Fitting a minibinder to a Streptomyces nucleic acid-binding protein

This site asks a binder to cover nonpolar side chains that lie among arginines, a lysine and glutamates. The charged residues offer hydrocarbon stems for packing, but their tips need water or a polar partner. The target is a Streptomyces nucleic acid-binding protein, possibly a single domain of it, and the binder is a helical protein of 64 residues.

Target sequence: MATTYDFPSDLLAGQEELHQVRAELSALLKRLPWSVEPLEGFSDDTGWRKVERPASPGWSADEQAEVEKLRQRERELAVFVSTHRYWSEITGPDQVRARSELKRAHEAPLPPTPPGSA

Starting binder: YSLREEYYYYLYQVLKEYYKEIKARGGSEEEILELVRKIFLWQFEDEMPEEELEAVFNFFKSQL

A model of the two together, with the target as the first chain:
Amino acid sequence: MATTYDFPSDLLAGQEELHQVRAELSALLKRLPWSVEPLEGFSDDTGWRKVERPASPGWSADEQAEVEKLRQRERELAVFVSTHRYWSEITGPDQVRARSELKRAHEAPLPPTPPGSA
Amino acid sequence: YSLREEYYYYLYQVLKEYYKEIKARGGSEEEILELVRKIFLWQFEDEMPEEELEAVFNFFKSQL
């Protein structure tokens, strides 16, 4: 018997989409200004520590809507994955391990070193 | 506003949505909140230390 947990296909698909949504969110947030509201930049070097903050043009309505759409989907998937019936079949220490393996499913180990594969 | 305060606000909204979804499934308030807590900690463990996540959750709970 394999020692790997046999996750239901809908749980795996949900986790995969969650990972993709979080990756899209991360990429989008890196493109966007650091603040949702427009803010002037400033530099304050008079205290114990230099404080600098670049200007931020804020987010457009379309950008805000795109982020909100992705965050809505993230919430839905996180609830689905975290409350899946499968977890009622796993006890304490196994559940910790199984949840960790589910999160790492997209990092599936490469086959043995000789063959190159994605 | 600042990215950190904006992110805390986002996390608070996440907790409201988790609470809403899990409450709709039934159970005692204690069971609902514990499940919300577990999901929240597990889903965001890579974003910030557990103690910060606990603080956000406890603040959320205090506002109910």

All structures and outcomes here come from computational models of the complex, and none has been measured. Each step is compared with the working design, the best variant so far. Substituted residues belong to the binder, and the partners they touch belong to the target.

What happens when isoleucine 39 changes to arginine? Ile39, in the binder's second helix, rests against target Ser82. The variant ranks far worse and is dropped. It cannot be placed reliably on the target, so its contacts are unknown, but a long, charged side chain may be hard to accommodate here.

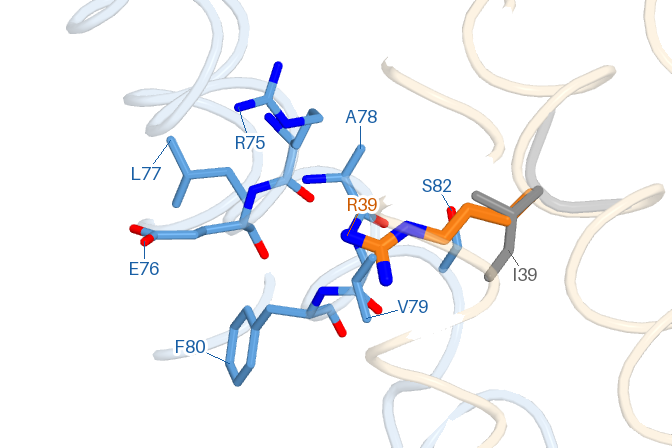
Isoleucine 39 to arginine, overlaid on the earlier pose, with the old side chain gray, the new one orange and target residues including Ala78, Val79 and Ser82 blue. These views use one predicted model apiece and draw its polar contacts as dashes; only those that persist from model to model count as bonds in the text.

How does tyrosine 10 to phenylalanine fare? In the first helix, Tyr10 lies against target Arg71 and hydrogen-bonds to Glu74. Predicted affinity rises sharply, and this becomes the working design. Phe10 packs against Arg71, Glu74 and Arg75. Elsewhere, binder Asp46 gains a salt bridge to Lys103, while binder Gln43 loses its packing against Arg22. Removing the hydroxyl may let the ring settle among the stems of the charged side chains.

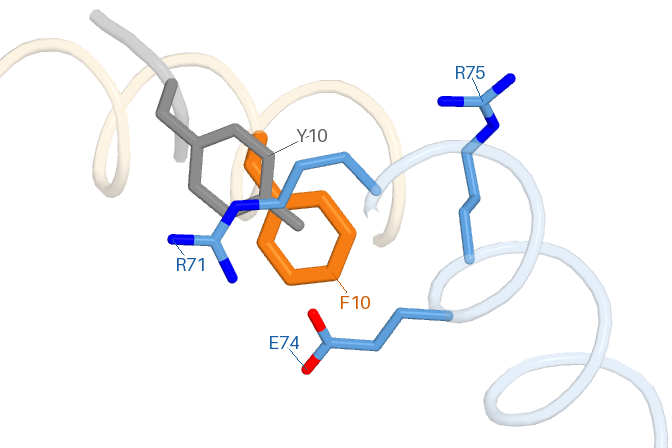
Tyrosine 10 to phenylalanine, beside target Arg71, Glu74 and Arg75.

What comes of pairing tyrosine 18 to methionine with leucine 35 to glutamate? Tyr18, in the first helix, touches target Val79, Ser82 and Thr83 and hydrogen-bonds to Ser82 and the Ala78 backbone. Leu35, in the second, has no steady partner. The pair outperforms the working design in silico, and both are kept. Met18 only grazes Ala78, Val79 and Ser82, as Glu35 does Gln95 and Arg99. Binder Glu6 gains contact with Arg71, and binder Asp46 loses its salt bridge. Less bulk at 18 or negative charge near Arg99 could help, but their effects cannot be separated.

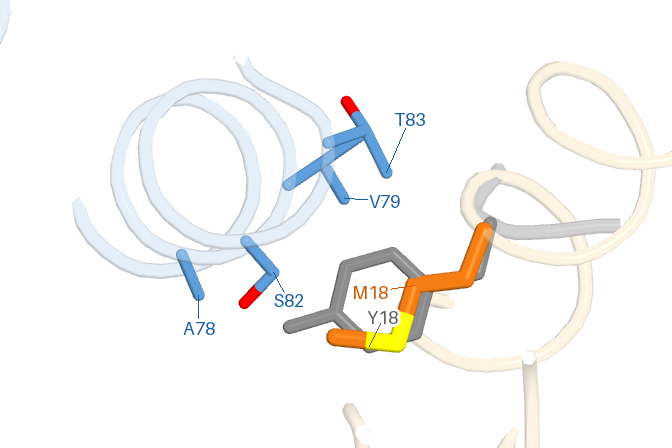
Tyrosine 18 to methionine, with target Ala78, Val79, Ser82 and Thr83.

Does shortening glutamate 47 to aspartate matter? Glu47, in the second helix, lies against target Arg22 and forms a salt bridge with it. The variant ranks about the same, and glutamate stays. Asp47 only just reaches Arg22, suggesting that this bridge contributes little overall.

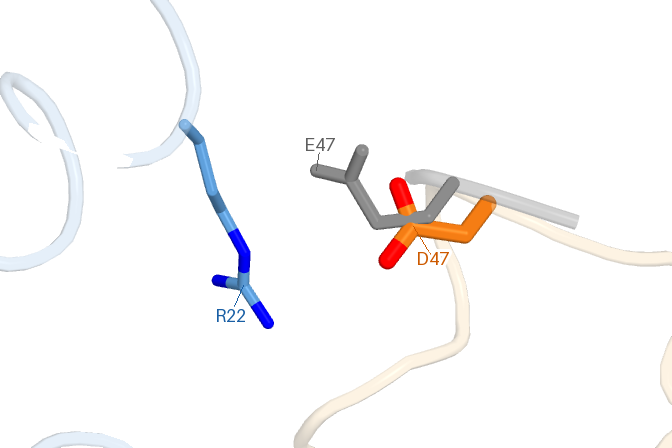
Glutamate 47 to aspartate, near target Arg22.

What about glutamate 17 to aspartate, in the first helix? Glu17 rests on target Val79. Predicted affinity is essentially unchanged, so the substitution is not kept. Asp17 retains that contact and adds a salt bridge to Arg75, which binder Gln13 now touches too. The attraction may be offset by the cost of displacing water from the charges.

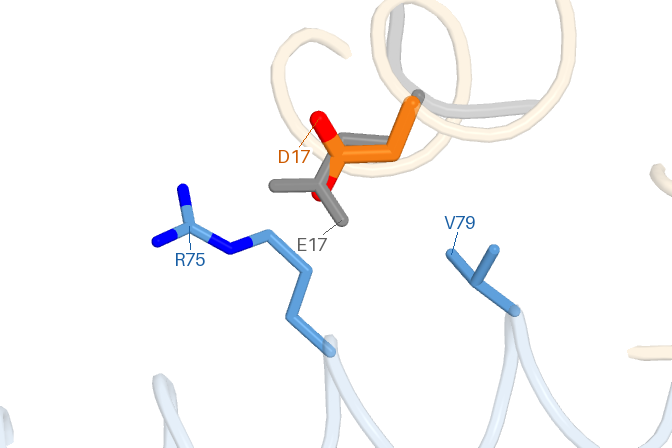
Glutamate 17 to aspartate, with target Arg75 and Val79.

How do glutamate 35 to tyrosine and phenylalanine 44 to glutamate act together? In the second helix, Glu35 brushes target Gln95 and Arg99, and Phe44 brushes Arg22, Glu74 and Ala78. The variant is a poorer predicted binder and is set aside. Tyr35 hydrogen-bonds to Gln95 and Arg99, Glu44 forms a salt bridge with Arg22, and binder Asp46 regains its bridge. However, binder Trp42 loses contact with Val81, Gln43 a hydrogen bond to Arg22, and Glu6 its packing against Arg71. These losses may outweigh the new polar links, though neither substitution can be blamed alone.

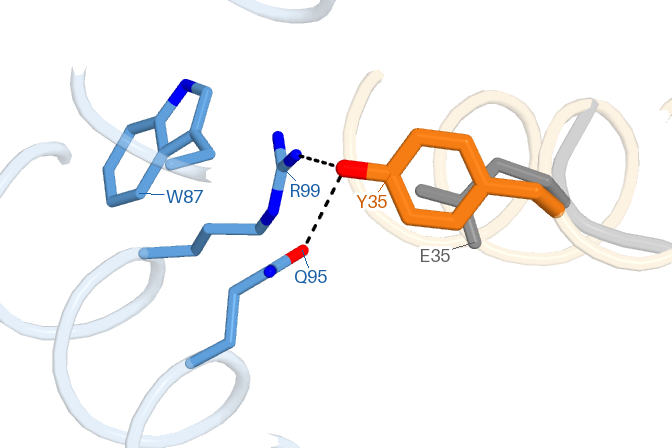
Glutamate 35 to tyrosine, near target Trp87, Gln95 and Arg99.

What follows from arginine 25 to lysine together with glutamine 43 to phenylalanine? Arg25, in the first helix, touches target Thr83 and hydrogen-bonds to its backbone, close to Arg85. Gln43, in the second, hydrogen-bonds to Arg22, Ser82 and the backbone of Ala78. Predicted affinity falls, and neither is kept. Lys25 preserves the backbone bond. Phe43 trades hydrogen bonds for packing against Leu18, Ala78, Val81 and Ser82, while binder Trp42 loses Val81 and Ser82. The ring may disrupt both a polar network and its neighbour's fit, although this step does not isolate it.

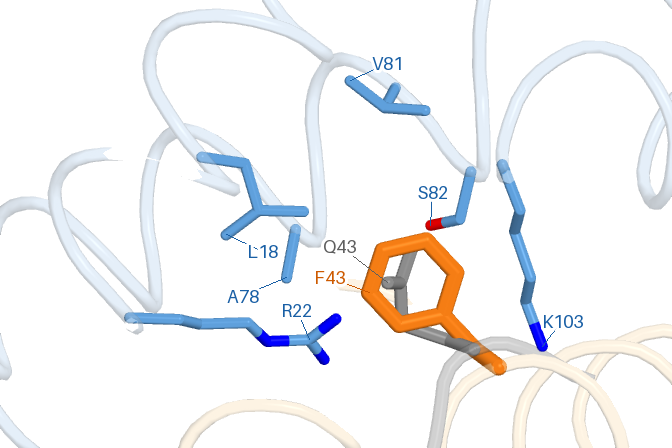
Glutamine 43 to phenylalanine, among target Leu18, Arg22, Ala78, Val81 and Ser82.

What does reversing a charge, arginine 25 to glutamate, do? Arg25 holds target Thr83 but sits near the similarly charged Arg85. The ranking holds level, and arginine remains. Glu25 has no steady contact, so this position seems dispensable, which points toward Phe43 as the likelier trouble in the previous step.

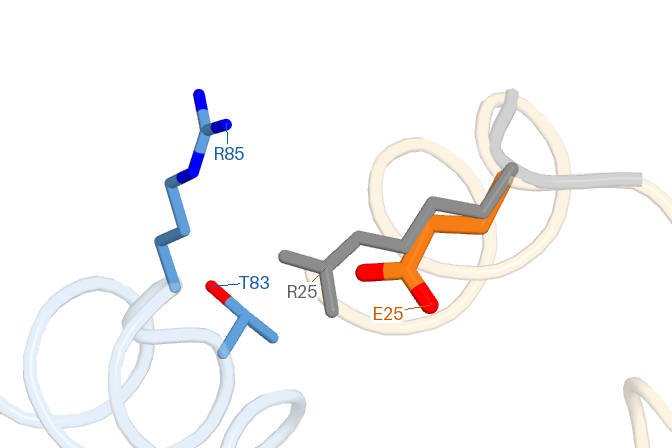
Arginine 25 to glutamate, with target Thr83 and Arg85.

And the opposite reversal, glutamate 21 to arginine? Glu21, in the first helix, leans on target Thr83. The variant performs comparably in silico and is not adopted. Arg21 reaches Val79 as well as Thr83, while binder Arg25 stops packing against Thr83, so the changes may simply cancel.

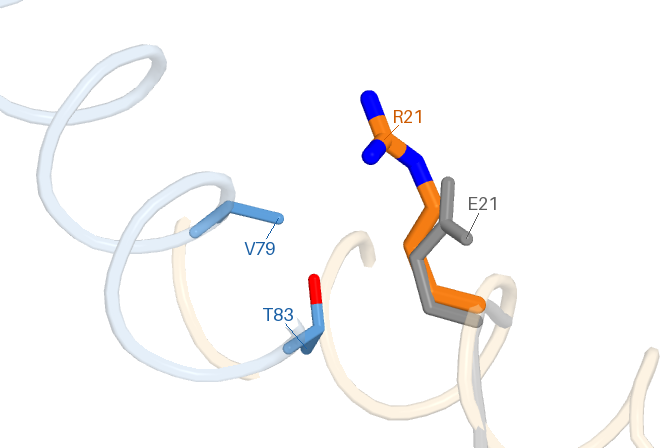
Glutamate 21 to arginine, beside target Val79 and Thr83.

How does the design respond to phenylalanine 10 to asparagine? The ring lies across target Arg71, Glu74 and Arg75. Predicted affinity stays about the same, and Phe10 is retained. Asn10 touches and hydrogen-bonds to Arg75, while binder Tyr1 and Glu6 lose packing against Val36 and Arg71, respectively. A ring appears unnecessary, so the earlier gain may reflect relief from an awkwardly placed tyrosine hydroxyl.

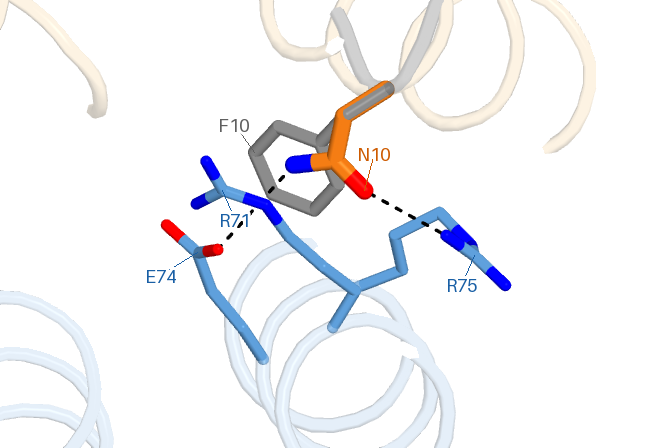
Phenylalanine 10 to asparagine, with target Arg71, Glu74 and Arg75.

What is the effect of leucine 3 to proline? Leu3 contacts target Trp34 and Trp59, and its backbone hydrogen-bonds to that of Trp34. The variant ranks alongside the working design, which stands. Pro3 keeps only Trp59, and binder Tyr1 leaves Val36. Proline is often tolerated at the start of a helix, as it is here, and the Trp34 contacts seem to count for little.

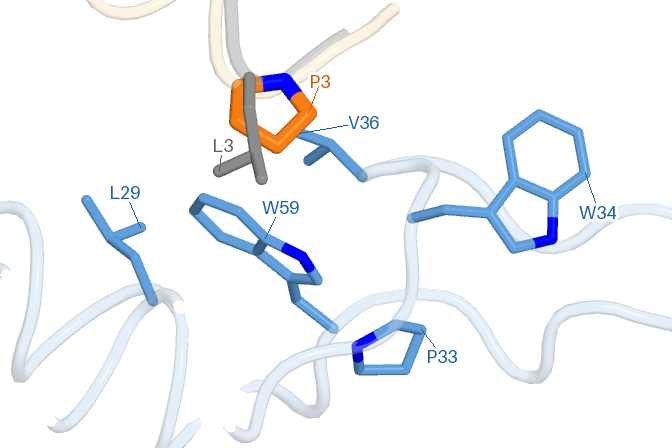
Leucine 3 to proline, near target Trp34, Val36 and Trp59.

What happens on going from valine 14 to tryptophan? Val14 sits in the middle of the first helix, against target Arg75. The variant underperforms by a wide margin in silico and is dropped. Trp14 touches Arg75, Ala78 and Val79, and binder Gln13 and Met18 gain packing, but binder Trp42 loses Val81 and Ser82. The large ring may shift the binder enough to unseat its second helix.

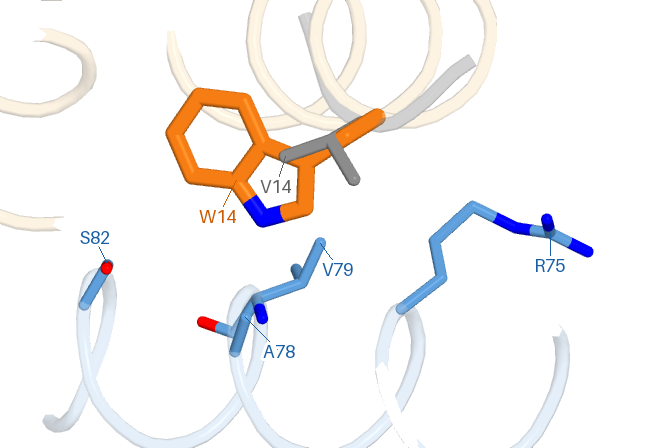
Valine 14 to tryptophan, with target Arg75, Ala78, Val79 and Ser82.

How does valine 14 to glutamate compare? The starting point is again valine against target Arg75. This is a far poorer predicted binder than the working design, so valine stays. Glu14 still touches Arg75 and hydrogen-bonds to the Val79 backbone, but binder Trp42 loses Val81 and the backbone of binder Gln43 releases Arg22. Both replacements are longer than valine and disturb the second helix, suggesting a need for something compact. Partly burying a charge may add to the cost.

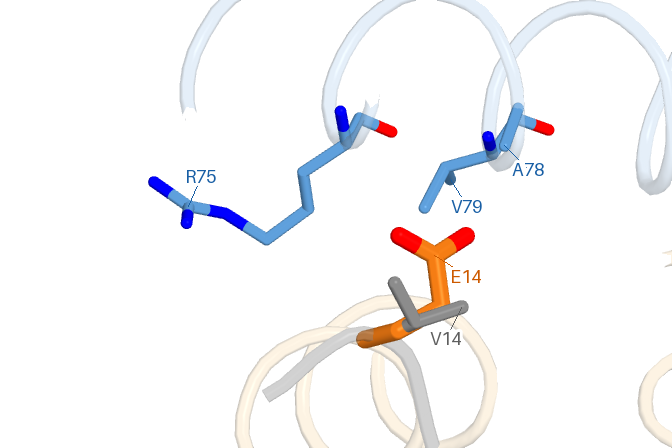
Valine 14 to glutamate, beside target Arg75, Ala78 and Val79.

Does tyrosine 7 to lysine make a difference? Tyr7, in the first helix, lies against target Arg71. Predicted affinity hardly moves, and tyrosine is kept. Lys7 puts positive charge near Arg71, and binder Glu47 now lies near the negative Glu74. Water may screen both repulsions.

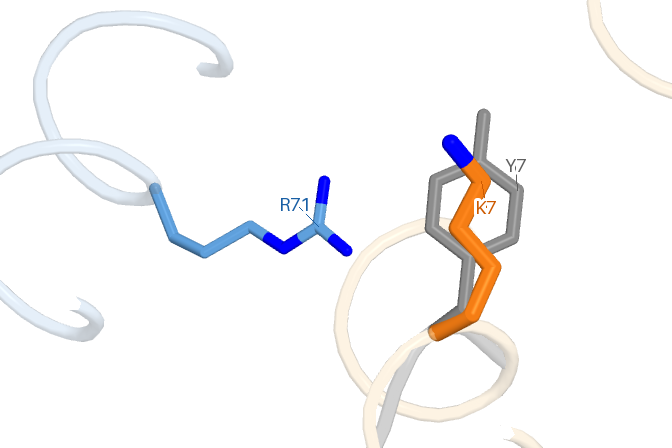
Tyrosine 7 to lysine, near target Arg71.

What results from isoleucine 39 to glycine? This removes the side chain resting on target Ser82. The variant ranks about equally, and isoleucine remains. Gly39 only skims Ser82 and Arg99. Binder Met18 gains packing against Val79 and Ser82, binder Arg25 shifts its packing from Thr83 to Arg85, and some contacts near the binder's N-terminus lapse. Position 39 apparently tolerates lost bulk much more readily than a long, charged arginine.

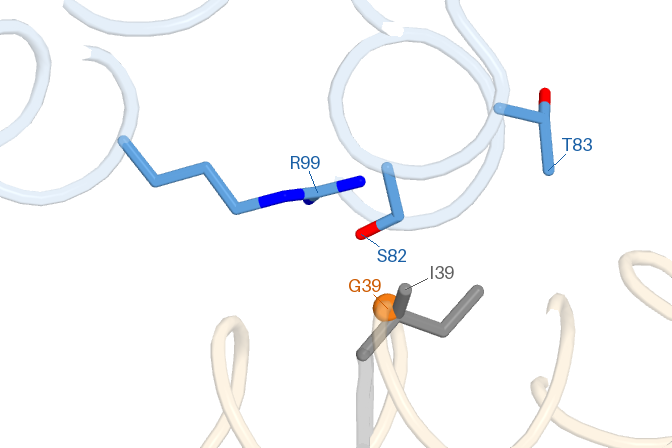
Isoleucine 39 to glycine, with target Ser82, Thr83 and Arg99.

Where does glutamate 6 to methionine lead? Glu6, early in the first helix, touches target Arg71 and forms a salt bridge with it. The variant is a better predicted binder and becomes the working design. Met6 lies instead against Val36 and Trp59 in the target's loops. Covering these nonpolar groups with a flexible hydrophobic chain is probably worth more than the ion pair.

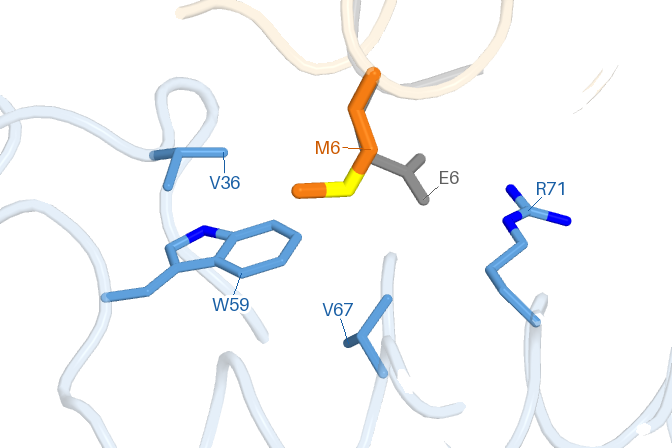
Glutamate 6 to methionine, among target Val36, Trp59, Val67 and Arg71.

What does tyrosine 1 to glutamine do? Tyr1, in the binder's opening loop, rests on target Val36. Predicted affinity rises, and the substitution is carried forward. Gln1 hydrogen-bonds through its backbone to Glu37. Because that bond does not use the new side chain, the contacts explain the gain only in part.

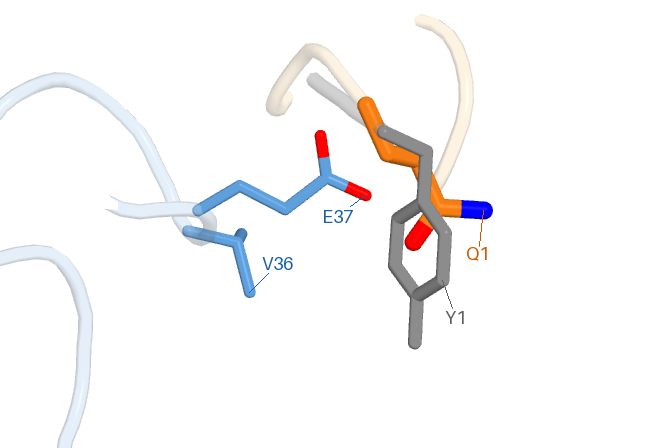
Tyrosine 1 to glutamine, beside target Val36 and Glu37.

How does glutamate 17 to aspartate fare in this updated background? Glu17 now lies against both target Arg75 and Val79. The variant again ranks about the same, and glutamate stays. Asp17 forms the Arg75 salt bridge and keeps Val79, while binder Gln13 gains contact with Arg75. As before, the extra ion pair seems to bring no net benefit.

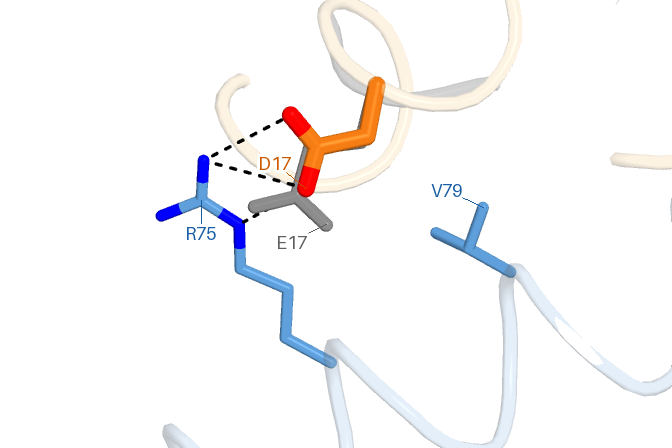
Glutamate 17 to aspartate in the updated design, with target Arg75 and Val79.

The best design overall ranks far better than the start. It carries tyrosine 1 to glutamine, glutamate 6 to methionine, tyrosine 10 to phenylalanine, tyrosine 18 to methionine and leucine 35 to glutamate.

Final binder: QSLREMYYYFLYQVLKEMYKEIKARGGSEEEILEEVRKIFLWQFEDEMPEEELEAVFNFFKSQL

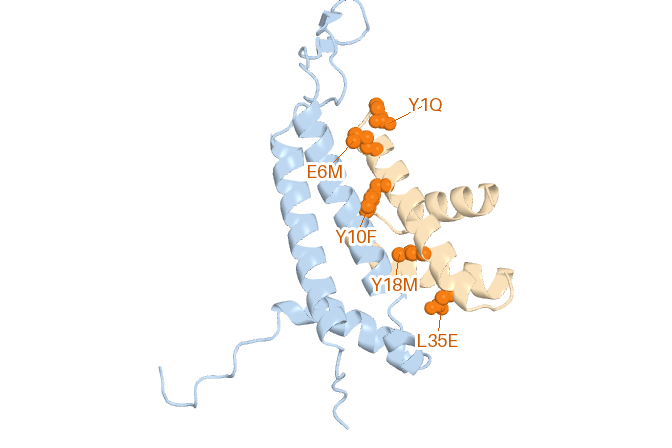
The whole final complex, with the target pale blue, the binder pale orange and side chains that differ from the start as orange spheres.

Along the binder's first helix, the predictions favor methionine at 6, facing target Val36, and a compact valine at 14, against Arg75. At 10, beside target Arg71, Glu74 and Arg75, they prefer phenylalanine to tyrosine, with asparagine serving about as well as phenylalanine. They also favor glutamine at 1, and Met18 with Glu35 as a pair.

On the second helix, the favored models keep binder Trp42 against target Val81, Ser82, Arg99 and Lys103, and the polar Gln43 hydrogen-bonded to Arg22 and Ser82. Neither is substituted alone, so their importance is inferred, but every poorer variant with a reliable model loses the contact between Trp42 and Val81. Binder Glu45 supplies a salt bridge to Lys103 whose worth is untested, while positions 3, 7, 17, 21, 25 and 47 tolerate the single substitutions tried.

The predictions argue against tryptophan or glutamate at 14 and arginine at 39, and give little reward for simply adding salt bridges. On this charged surface, they favor well-fitted packing that leaves both binder helices seated.